Client: Which surface of the target, NAD-dependent protein deacetylase 1, does this 63-residue minibinder cover?

The target sequence is MRLIASDLRSGVERLGDMIAEAKTIVPFTGAGISTECGIPDFRSPGGIWTRNRPIPFDGFVASQEARDESWRRRFAMEETFAAARPGRGHRALASLYRAGKVPAVITQNIDNLHQASGFAHEHVIELHGNTTYARCVGCGQTYQLDWVKRRFDQDGAPNCTVCDEPVKTATISFGQMMPEEEMQRATALSRACDLFIAIGSSLVVWPAAGFPMMAKRAGARLVIINREPTEQDDIADLVIRHDIGETLGPFVGN

The starting binder is MDLRNYMAIIQRDGRITLLVYDPEEREIKEYEFDLDELLERYGLESYPTIEQFKRALAEEIGR

Modelled complex:
């Protein structure tokens, strides 16, 4: 039975009831949960692609110039990512996680803010990877961004100290293998929860946009929290079209 | 087209935009489709599974 909340207060009250009744809540988060943290939605259609087209994986591997450009772009965003702190949405989900209601969060985001809010790293399922650290494309050795920055300033984009293959942000680039383990974990969680909450995603980018319907078909109740209408509002049991921080703020615990 | 690789499928306002890497041209290619036409042609419900959707798009590109 679908309910579009008529106002914020009624939406929060209904959400609170659903959270209280649920045994296992799986949140799914998109860029909207992080906008109050100062991180713009870089992946919006039309905006990102018209200014700075993504560098595909094979291009990165094959070309020092592409690697240098990729790292230059990442370091240009460093102040934005370094200044960001978990918002009310992140803190609310972390409170539910600490209470034992949320076993893990599935996210389209790469900003590490769920981890910063208190989720254990293994309980943040990152479908598109993570931009706050780097990995060797060959052997998987991880690197801190300051290590990369020091090398970059001297000699351009660095190679791995172990296997000499390129070092890249730990994100998933076009043409790169999808993170199959994370996709399988997200599938299992979506099928096993009794409440699925999609937050800050217009639910237009697949395959991630398929998880809400997967959960609904498996018997979960579905809540969608997004400032704008989504493509999947008609299958939700509750839709809240209000500020995410204001909607989730009441659920921040102590 | 390798469906195991990352691509972006954007569904908005009855349109499908597929962004996929073309290894021969070493470029990200953009394709557009009408959602209702795609669903009808491949006999799909309004909310296909991820695998059904990927398969239909791969076949449509190959036409």
């Amino acid at each position: 039975m679908r309910l579009i909340a008529s106002d914020l207060r009624s939406g929060v009250e209904r959400l609170g009831d659903m959270i209280a009744e649920a045994k296992t809540i799986v949140p799914f988060t998109g860029a909207g949960i992080s906008t109050e943290c100062g991180i713009p939605d870089f992946r919006s259609p039309g905006g990102i692609w018209t200014r700075n087209r993504p560098i595909p994986f094979d291009g990165f591997v094959a070309s020092q110039e592409a690697r240098d450009e990729s790292w230059r772009r990442r370091f240009a965003m460093e102040e934005t990512f370094a200044a960001a702190r978990p918002g009310r949405g992140h803190r609310a989900l972390a409170s539910l996680y600490r209470a034992g209601k949320v076993p893990a969060v599935i996210t389209q985001n790469i900003d590490n803010l769920h981890q910063a809010s208190g989720f254990a790293h293994e309980h943040v399922i990152e479908l598109h990877g993570n931009t706050t650290y780097a990995r060797c494309v060959g052997c998987g050795q991880t690197y801190q961004l300051d290590w990369v920055k020091r090398r970059f300033d001297q000699d351009g984009a660095p190679n791995c100290t172990v296997c000499d293959e390129p070092v890249k942000t730990a994100t998933i680039s076009f043409g790169q293998m999808m993170p199959e383990e994370e996709m399988q974990r997200a599938t299992a969680l979506s099928r096993a929860c009794d409440l699925f909450i999609a937050i800050g995603s217009s639910l237009v980018v697949w395959p991630a946009a398929g998880f809400p319907m997967m959960a609904k078909r498996a018997g979960a109740r579905l809540v969608i929290i997004n400032r704008e209408p989504t493509e999947q509002d008609d299958i939700a049991d509750l839709v809240i079209r209000h500020d995410i921080g204001e909607t989730l703020g009441p659920f921040v615990g102590n | 087209m390798d469906l195991r690789n990352y691509m972006a499928i954007i569904q908005r306002d009855g349109r499908i935009t597929l962004l996929v890497y073309d290894p021969e041209e070493r470029e990200i290619k953009e394709y557009e489709f009408d959602l209702d036409e795609l669903l009808e042609r491949y006999g799909l419900e309004s909310y296909p599974t991820i695998e059904q959707f990927k398969r239909a798009l791969a076949e449509e590109i190959g036409r």

Consultant: It lies across two target loops, one bearing Phe174 and the other Val204 and Trp206, and reaches outward to Pro56 and Arg217. All structures and binding effects here are computed predictions, not measurements.

Client: The first candidate swaps N5E and Y6R in a binder loop. Asn5 touches the target's Gly175 and Gln176. Tyr6 rests against His128, Ile172, Phe174 and Met178, and its backbone hydrogen-bonds to Gln176.

Consultant: Predicted binding is weaker, and no reliable pose emerges. A largely hydrophobic patch may prefer a ring to new charges, though paired swaps blur the cause.

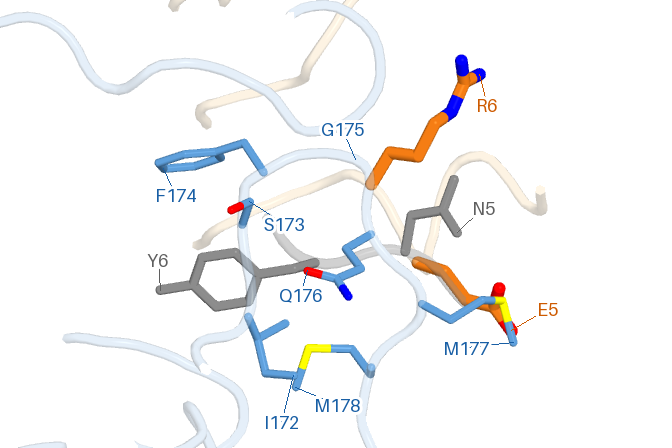
N5E and Y6R laid onto the earlier pose near Phe174 and Gln176, with old side chains gray, new ones orange and target residues blue. Dashes in these pictures mark polar contacts in a single prediction; some don't hold up in repeat predictions, and the text doesn't count them.

Client: What about I9L and Q11H, in the binder's first strand? Their backbones pair with the target's Trp206 and Val204 respectively, and both residues also contact Trp206.

Consultant: This candidate ranks lower, with its placement uncertain. Leucine favors strands less than isoleucine, and histidine may miss glutamine's hydrogen bond to Trp206.

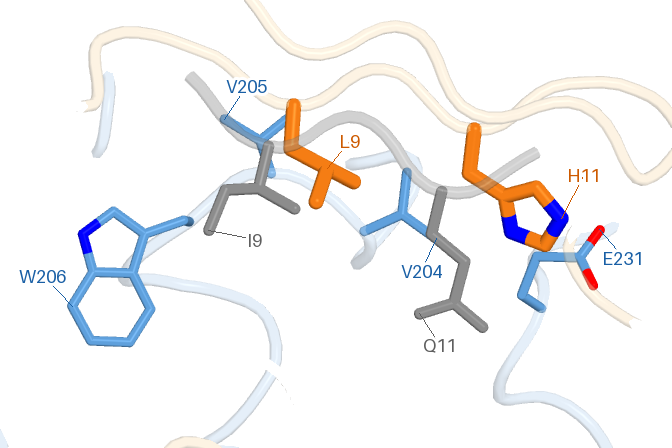
I9L and Q11H near the target's Val204 and Trp206.

Client: Next are Y21R and I50L. Tyr21, in the second strand, covers the target's Pro56, Asp58 and Gly175, while Ile50, in the second helix, meets Trp206 and Pro207.

Consultant: The modelled interaction gets weaker and has no dependable geometry. Arginine might complement Asp58, but perhaps cannot replace a flat ring against proline and glycine.

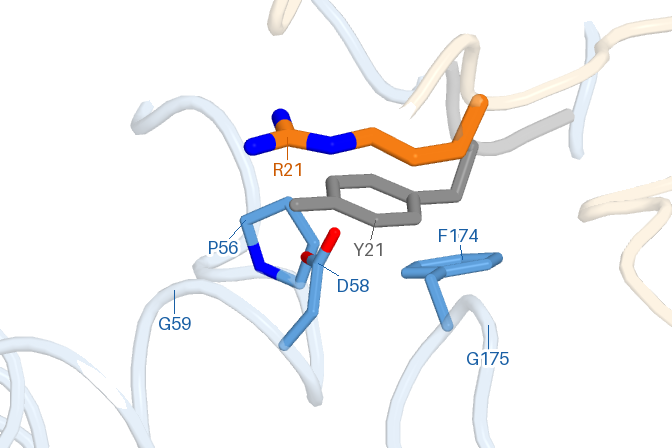
Y21R near the target's Pro56, Asp58 and Gly175.

Client: And N5W with Y47T? Asn5 sits by Gly175 and Gln176. The binder's loop residue Tyr47 lies against Met213, Gln232 and Ile235, with hydrogen bonds to Arg217, Glu231 and Asp234.

Consultant: It is inferior by the score, and the model cannot place it convincingly. Threonine may be too short to span that site, or tryptophan too bulky at position 5.

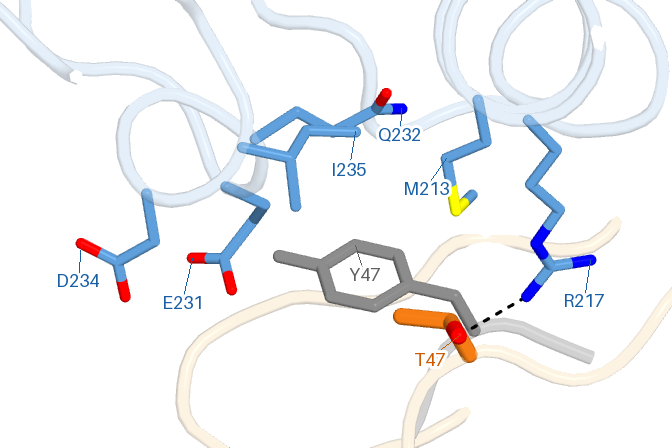
Y47T among the target's Met213, Arg217 and Asp234.

Client: Suppose Y47N replaces that same tyrosine, alongside I28L. Ile28, in the third strand, touches the target's Pro54 and Phe174, and its backbone bonds to Arg53.

Consultant: That ranks worse, without a trustworthy pose. Asparagine can form hydrogen bonds, but probably offers Met213 and Ile235 too little surface.

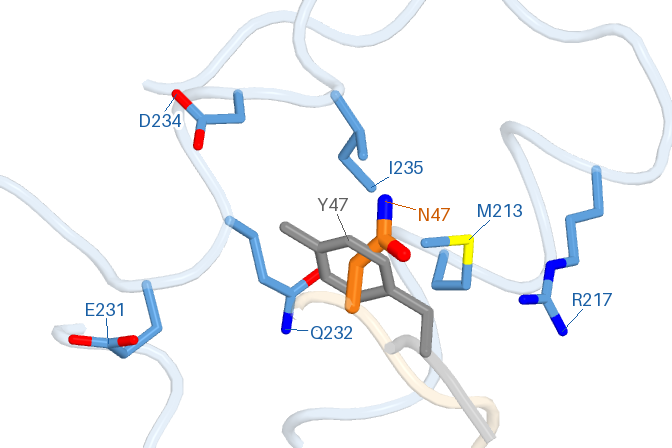
Y47N near the target's Met213, Asp234 and Ile235.

Client: How does I28L, at the Pro54 and Phe174 contact, fare with I10V? The binder's Ile10 leans on Val204.

Consultant: Predicted binding weakens, and the docking is unresolved. Both swaps are conservative, so exact shape may matter at one or both positions.

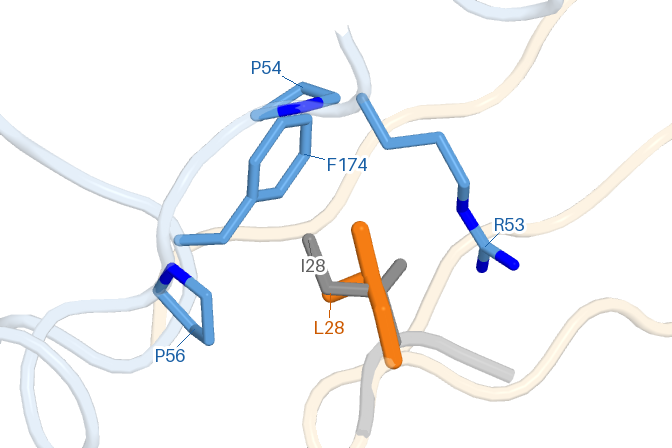
I28L beside the target's Arg53, Pro54 and Phe174.

Client: What if those Ile28 and Tyr47 contacts are given to I28E and Y47P?

Consultant: The candidate ranks lower and finds no clear seat. Glutamate would put a charge beside Phe174, while proline restricts the loop and has no side-chain group to bond with Asp234.

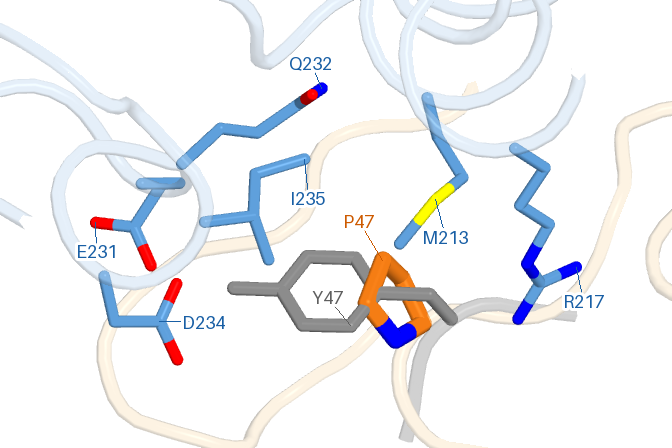
Y47P near the target's Arg217, Glu231 and Asp234.

Client: Then Y6V with I10F? Tyr6 fills the patch around His128 and Phe174, and Ile10 meets Val204.

Consultant: The modelled interaction gets much weaker, with no credible arrangement. Valine may leave a gap, and phenylalanine may crowd the strand.

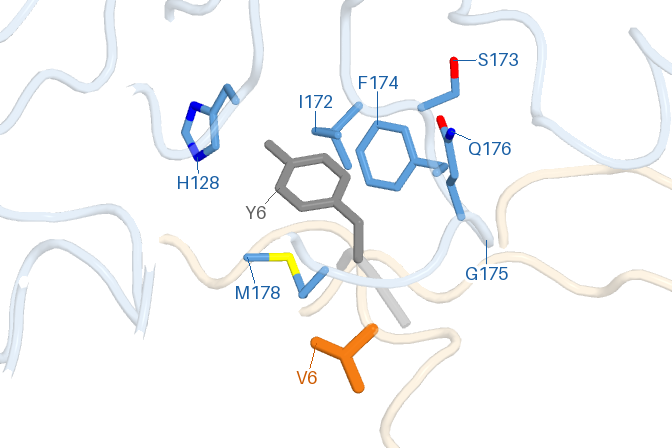
Y6V laid onto the earlier pose near the target's His128, Phe174 and Met178.

Client: Now M7R and Y47H. Met7, in the first strand, only grazes Phe174 and Trp206. Tyr47 spans the site from Met213 to Asp234.

Consultant: Predicted binding is far stronger, and this becomes the current lead. Arg7 lies against Phe174, plausibly a favorable meeting of cation and aromatic ring. His47 retains the contacts with Met213, Gln232 and Ile235 and the bonds to Arg217 and Asp234, though not to Glu231. A compact polar ring seems to suit this mixed surface.

The pose also shifts. The binder's Tyr6 leaves Ile172, Phe174 and Gln176 for Trp206, while Asn5 gains Met178 and a hydrogen bond to the Ser173 backbone. Neither swap can take the credit alone.

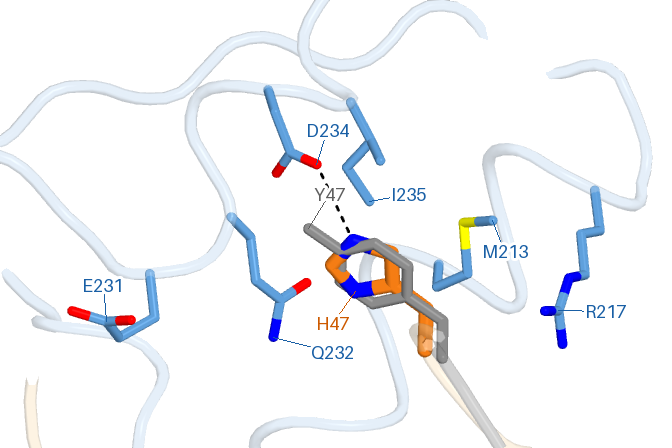
Y47H among the target's Met213, Arg217, Asp234 and Ile235.

Client: On that lead, what do Y6W and E30D do? Tyr6 now rests on Trp206 and Pro207, and Glu30, in the third strand, just brushes the target's Trp49.

Consultant: The pair is inferior by the score. Trp6 keeps the same partners and Asp30 gains a salt bridge with Arg53, so the contacts do not explain the decline.

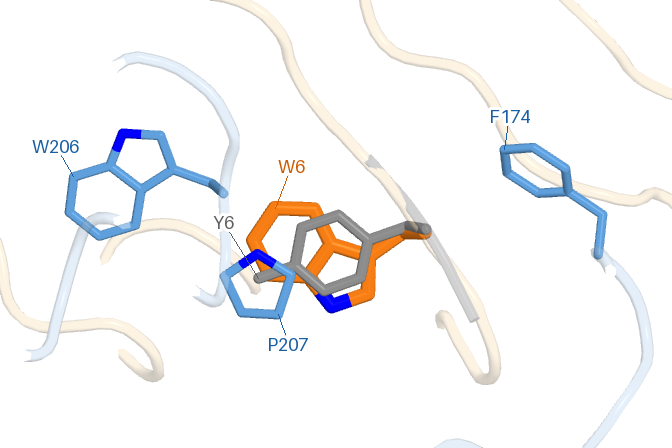
Y6W beside the target's Trp206 and Pro207.

Client: How about N5L and Y6L? Asn5 bonds to Ser173 and touches Met178, with Tyr6 against Trp206 and Pro207.

Consultant: They rank far worse, leaving the pose in doubt. Leucine can supply neither asparagine's side-chain hydrogen bonding nor tyrosine's aromatic face, and either loss could matter.

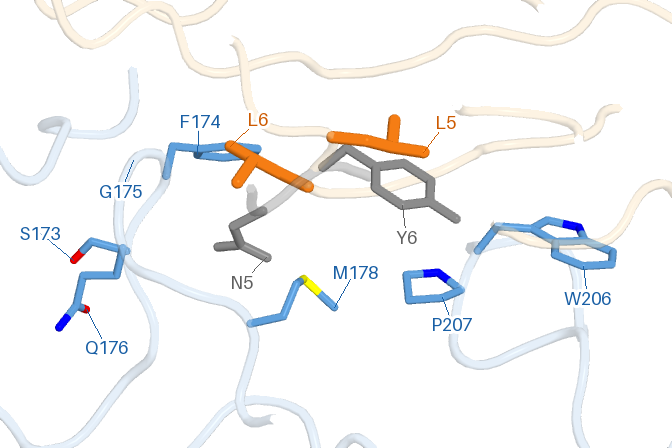
N5L and Y6L laid onto the earlier pose near the target's Ser173, Met178 and Trp206.

Client: Consider Y21F and P48M. Tyr21 covers Pro56, Asp58, Phe174 and Gly175, while the binder's loop residue Pro48 hardly reaches Trp206 and Arg217.

Consultant: Predicted binding is much weaker, and no pose is well supported. The tyrosine hydroxyl may be useful near Asp58, or proline may hold the loop in shape for His47.

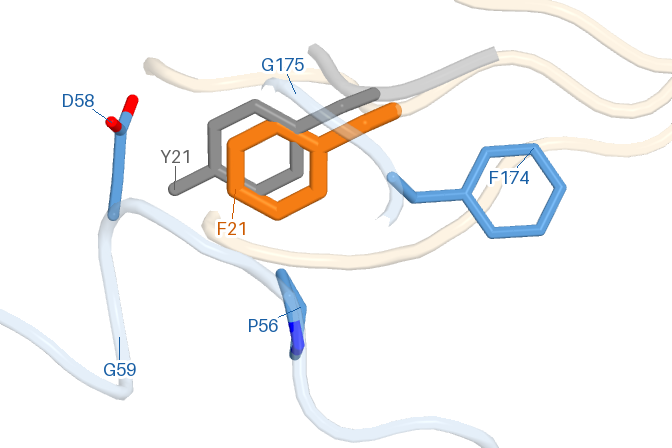
Y21F near the target's Pro56, Asp58 and Phe174.

Client: What of Y6R in this setting, with Q11M? Tyr6 contacts Trp206 and Pro207, and Gln11 now only skims the target's Pro45.

Consultant: It ranks far lower, with no settled placement. Since Gln11 contributes little contact, I suspect the lost ring, although nothing isolates it.

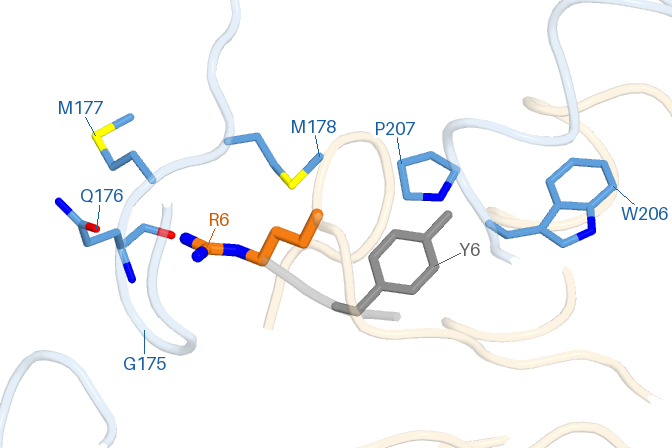
Y6R laid onto the earlier pose near the target's Trp206 and Pro207.

Client: And H47F with F53L? His47 sits against Met213, Gln232 and Ile235 and bonds to Asp234 and Arg217. The binder's Phe53, in the second helix, touches Trp206.

Consultant: The modelled interaction gets weaker. Phe47 keeps much of the packing and the backbone bond to Arg217, and adds Trp206, but loses Asp234. Leu53 still meets Trp206, while Tyr6 no longer does. New contacts from Ile9 to Val204 and Arg12 to Glu231 apparently do not compensate. The missing Asp234 bond is one plausible cause.

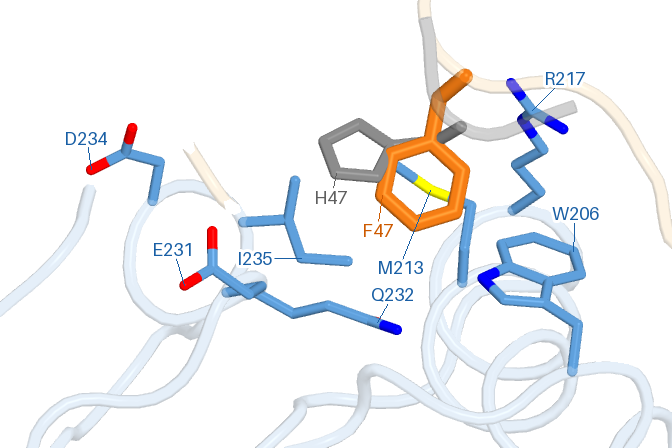
H47F among the target's Trp206, Met213 and Asp234.

Client: Next come R7K and A8S in the first strand. Arg7 lies against Phe174, and the Ala8 backbone pairs with Trp206.

Consultant: This candidate is far inferior by the score, and the pose moves. Lys7 reaches His128, Ile172, Phe174, Met178 and Val205 and forms backbone bonds, but comes near the like-charged Arg43 of the target. Ser8 loses the pairing with Trp206, Tyr6 leaves that residue, and Asn5 releases Ser173. Charge repulsion and a displaced strand probably outweigh the added contacts.

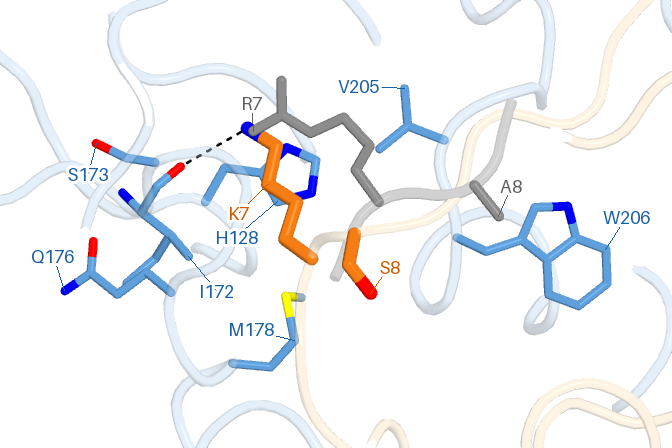
R7K and A8S near the target's His128, Ile172 and Trp206, with the old binder laid onto the new pose.

Client: What about E45D and T49S, in the binder loop around His47? Glu45 has no steady target contact, and Thr49 is only marginally in touch with Trp206 and Arg217.

Consultant: The pair ranks higher and becomes the current lead. Asp45 forms a salt bridge with Arg217, Ser49 remains peripheral, and Tyr21 gains a hydrogen bond to Asp58. The shorter acid may hold its charge in a better position, though serine could also help by easing the loop.

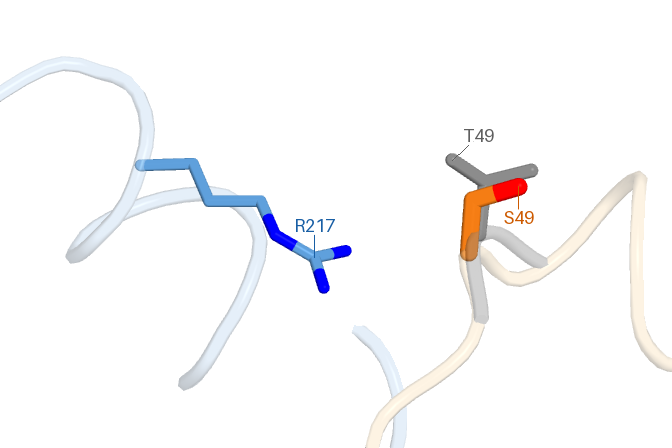
T49S near the target's Arg217.

Client: And Q52E with K54E, in the binder's second helix? Neither original residue touches the target steadily.

Consultant: Predicted binding is essentially unchanged, so the current lead stays. Glu52 remains clear of the target and Glu54 only brushes Pro207, so the charges probably have little to act on.

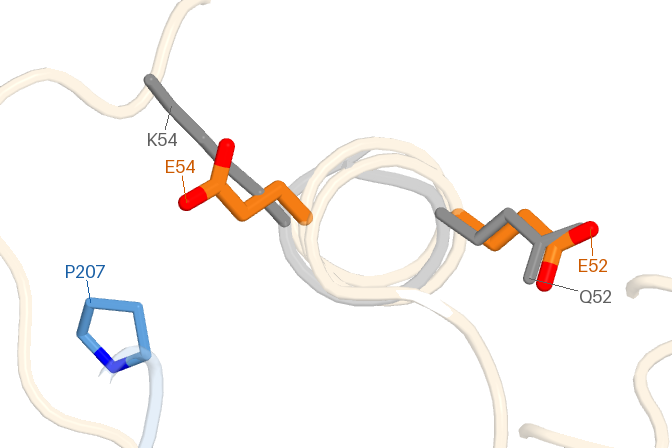
Q52E and K54E with the target's Pro207.

Client: Which design is best overall?

Consultant: The one carrying M7R, Y47H, E45D and T49S. It ranks far better than the start, and its predicted interface is confident.

Its sequence is MDLRNYRAIIQRDGRITLLVYDPEEREIKEYEFDLDELLERYGLDSHPSIEQFKRALAEEIGR

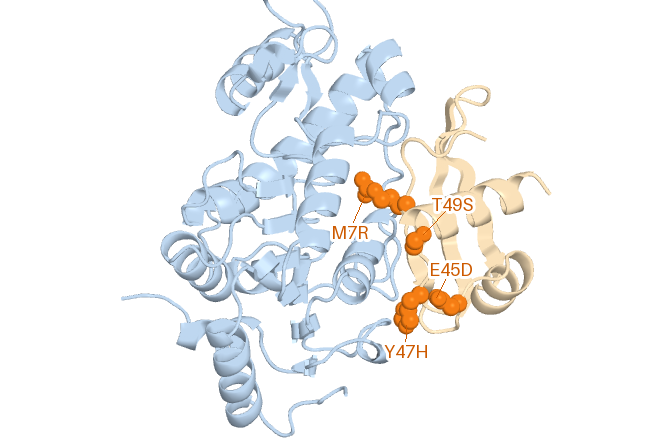
The final complex, with the target pale blue, the binder pale orange and side chains that differ from the start as orange spheres.

Client: So what does this target want from a binder?

Consultant: The predictions favor a strand whose backbone pairs with the target, Ala8 with Trp206 and Ile10 with Val204. Around Trp206 they favor aromatic and hydrophobic side chains: the binder's Tyr6, Ile50 and Phe53. The target's Phe174 is covered by Arg7, Leu19, Tyr21 and Ile28, while Arg4 and Asn5 hold the loop from Ser173 to Met178.

At the edges, they favor polar groups with a partner: Tyr21 for Asp58, a short acid at position 45 for Arg217, and a compact hydrogen-bonding ring at position 47 for Asp234 and the hydrophobic surface beside it.

They disfavor replacing Tyr6, placing threonine, asparagine, proline or phenylalanine at 47, and changes that unseat the strand or bring positive charge near the target's Arg43. Because every swap comes with a partner, these preferences for single positions remain inferences.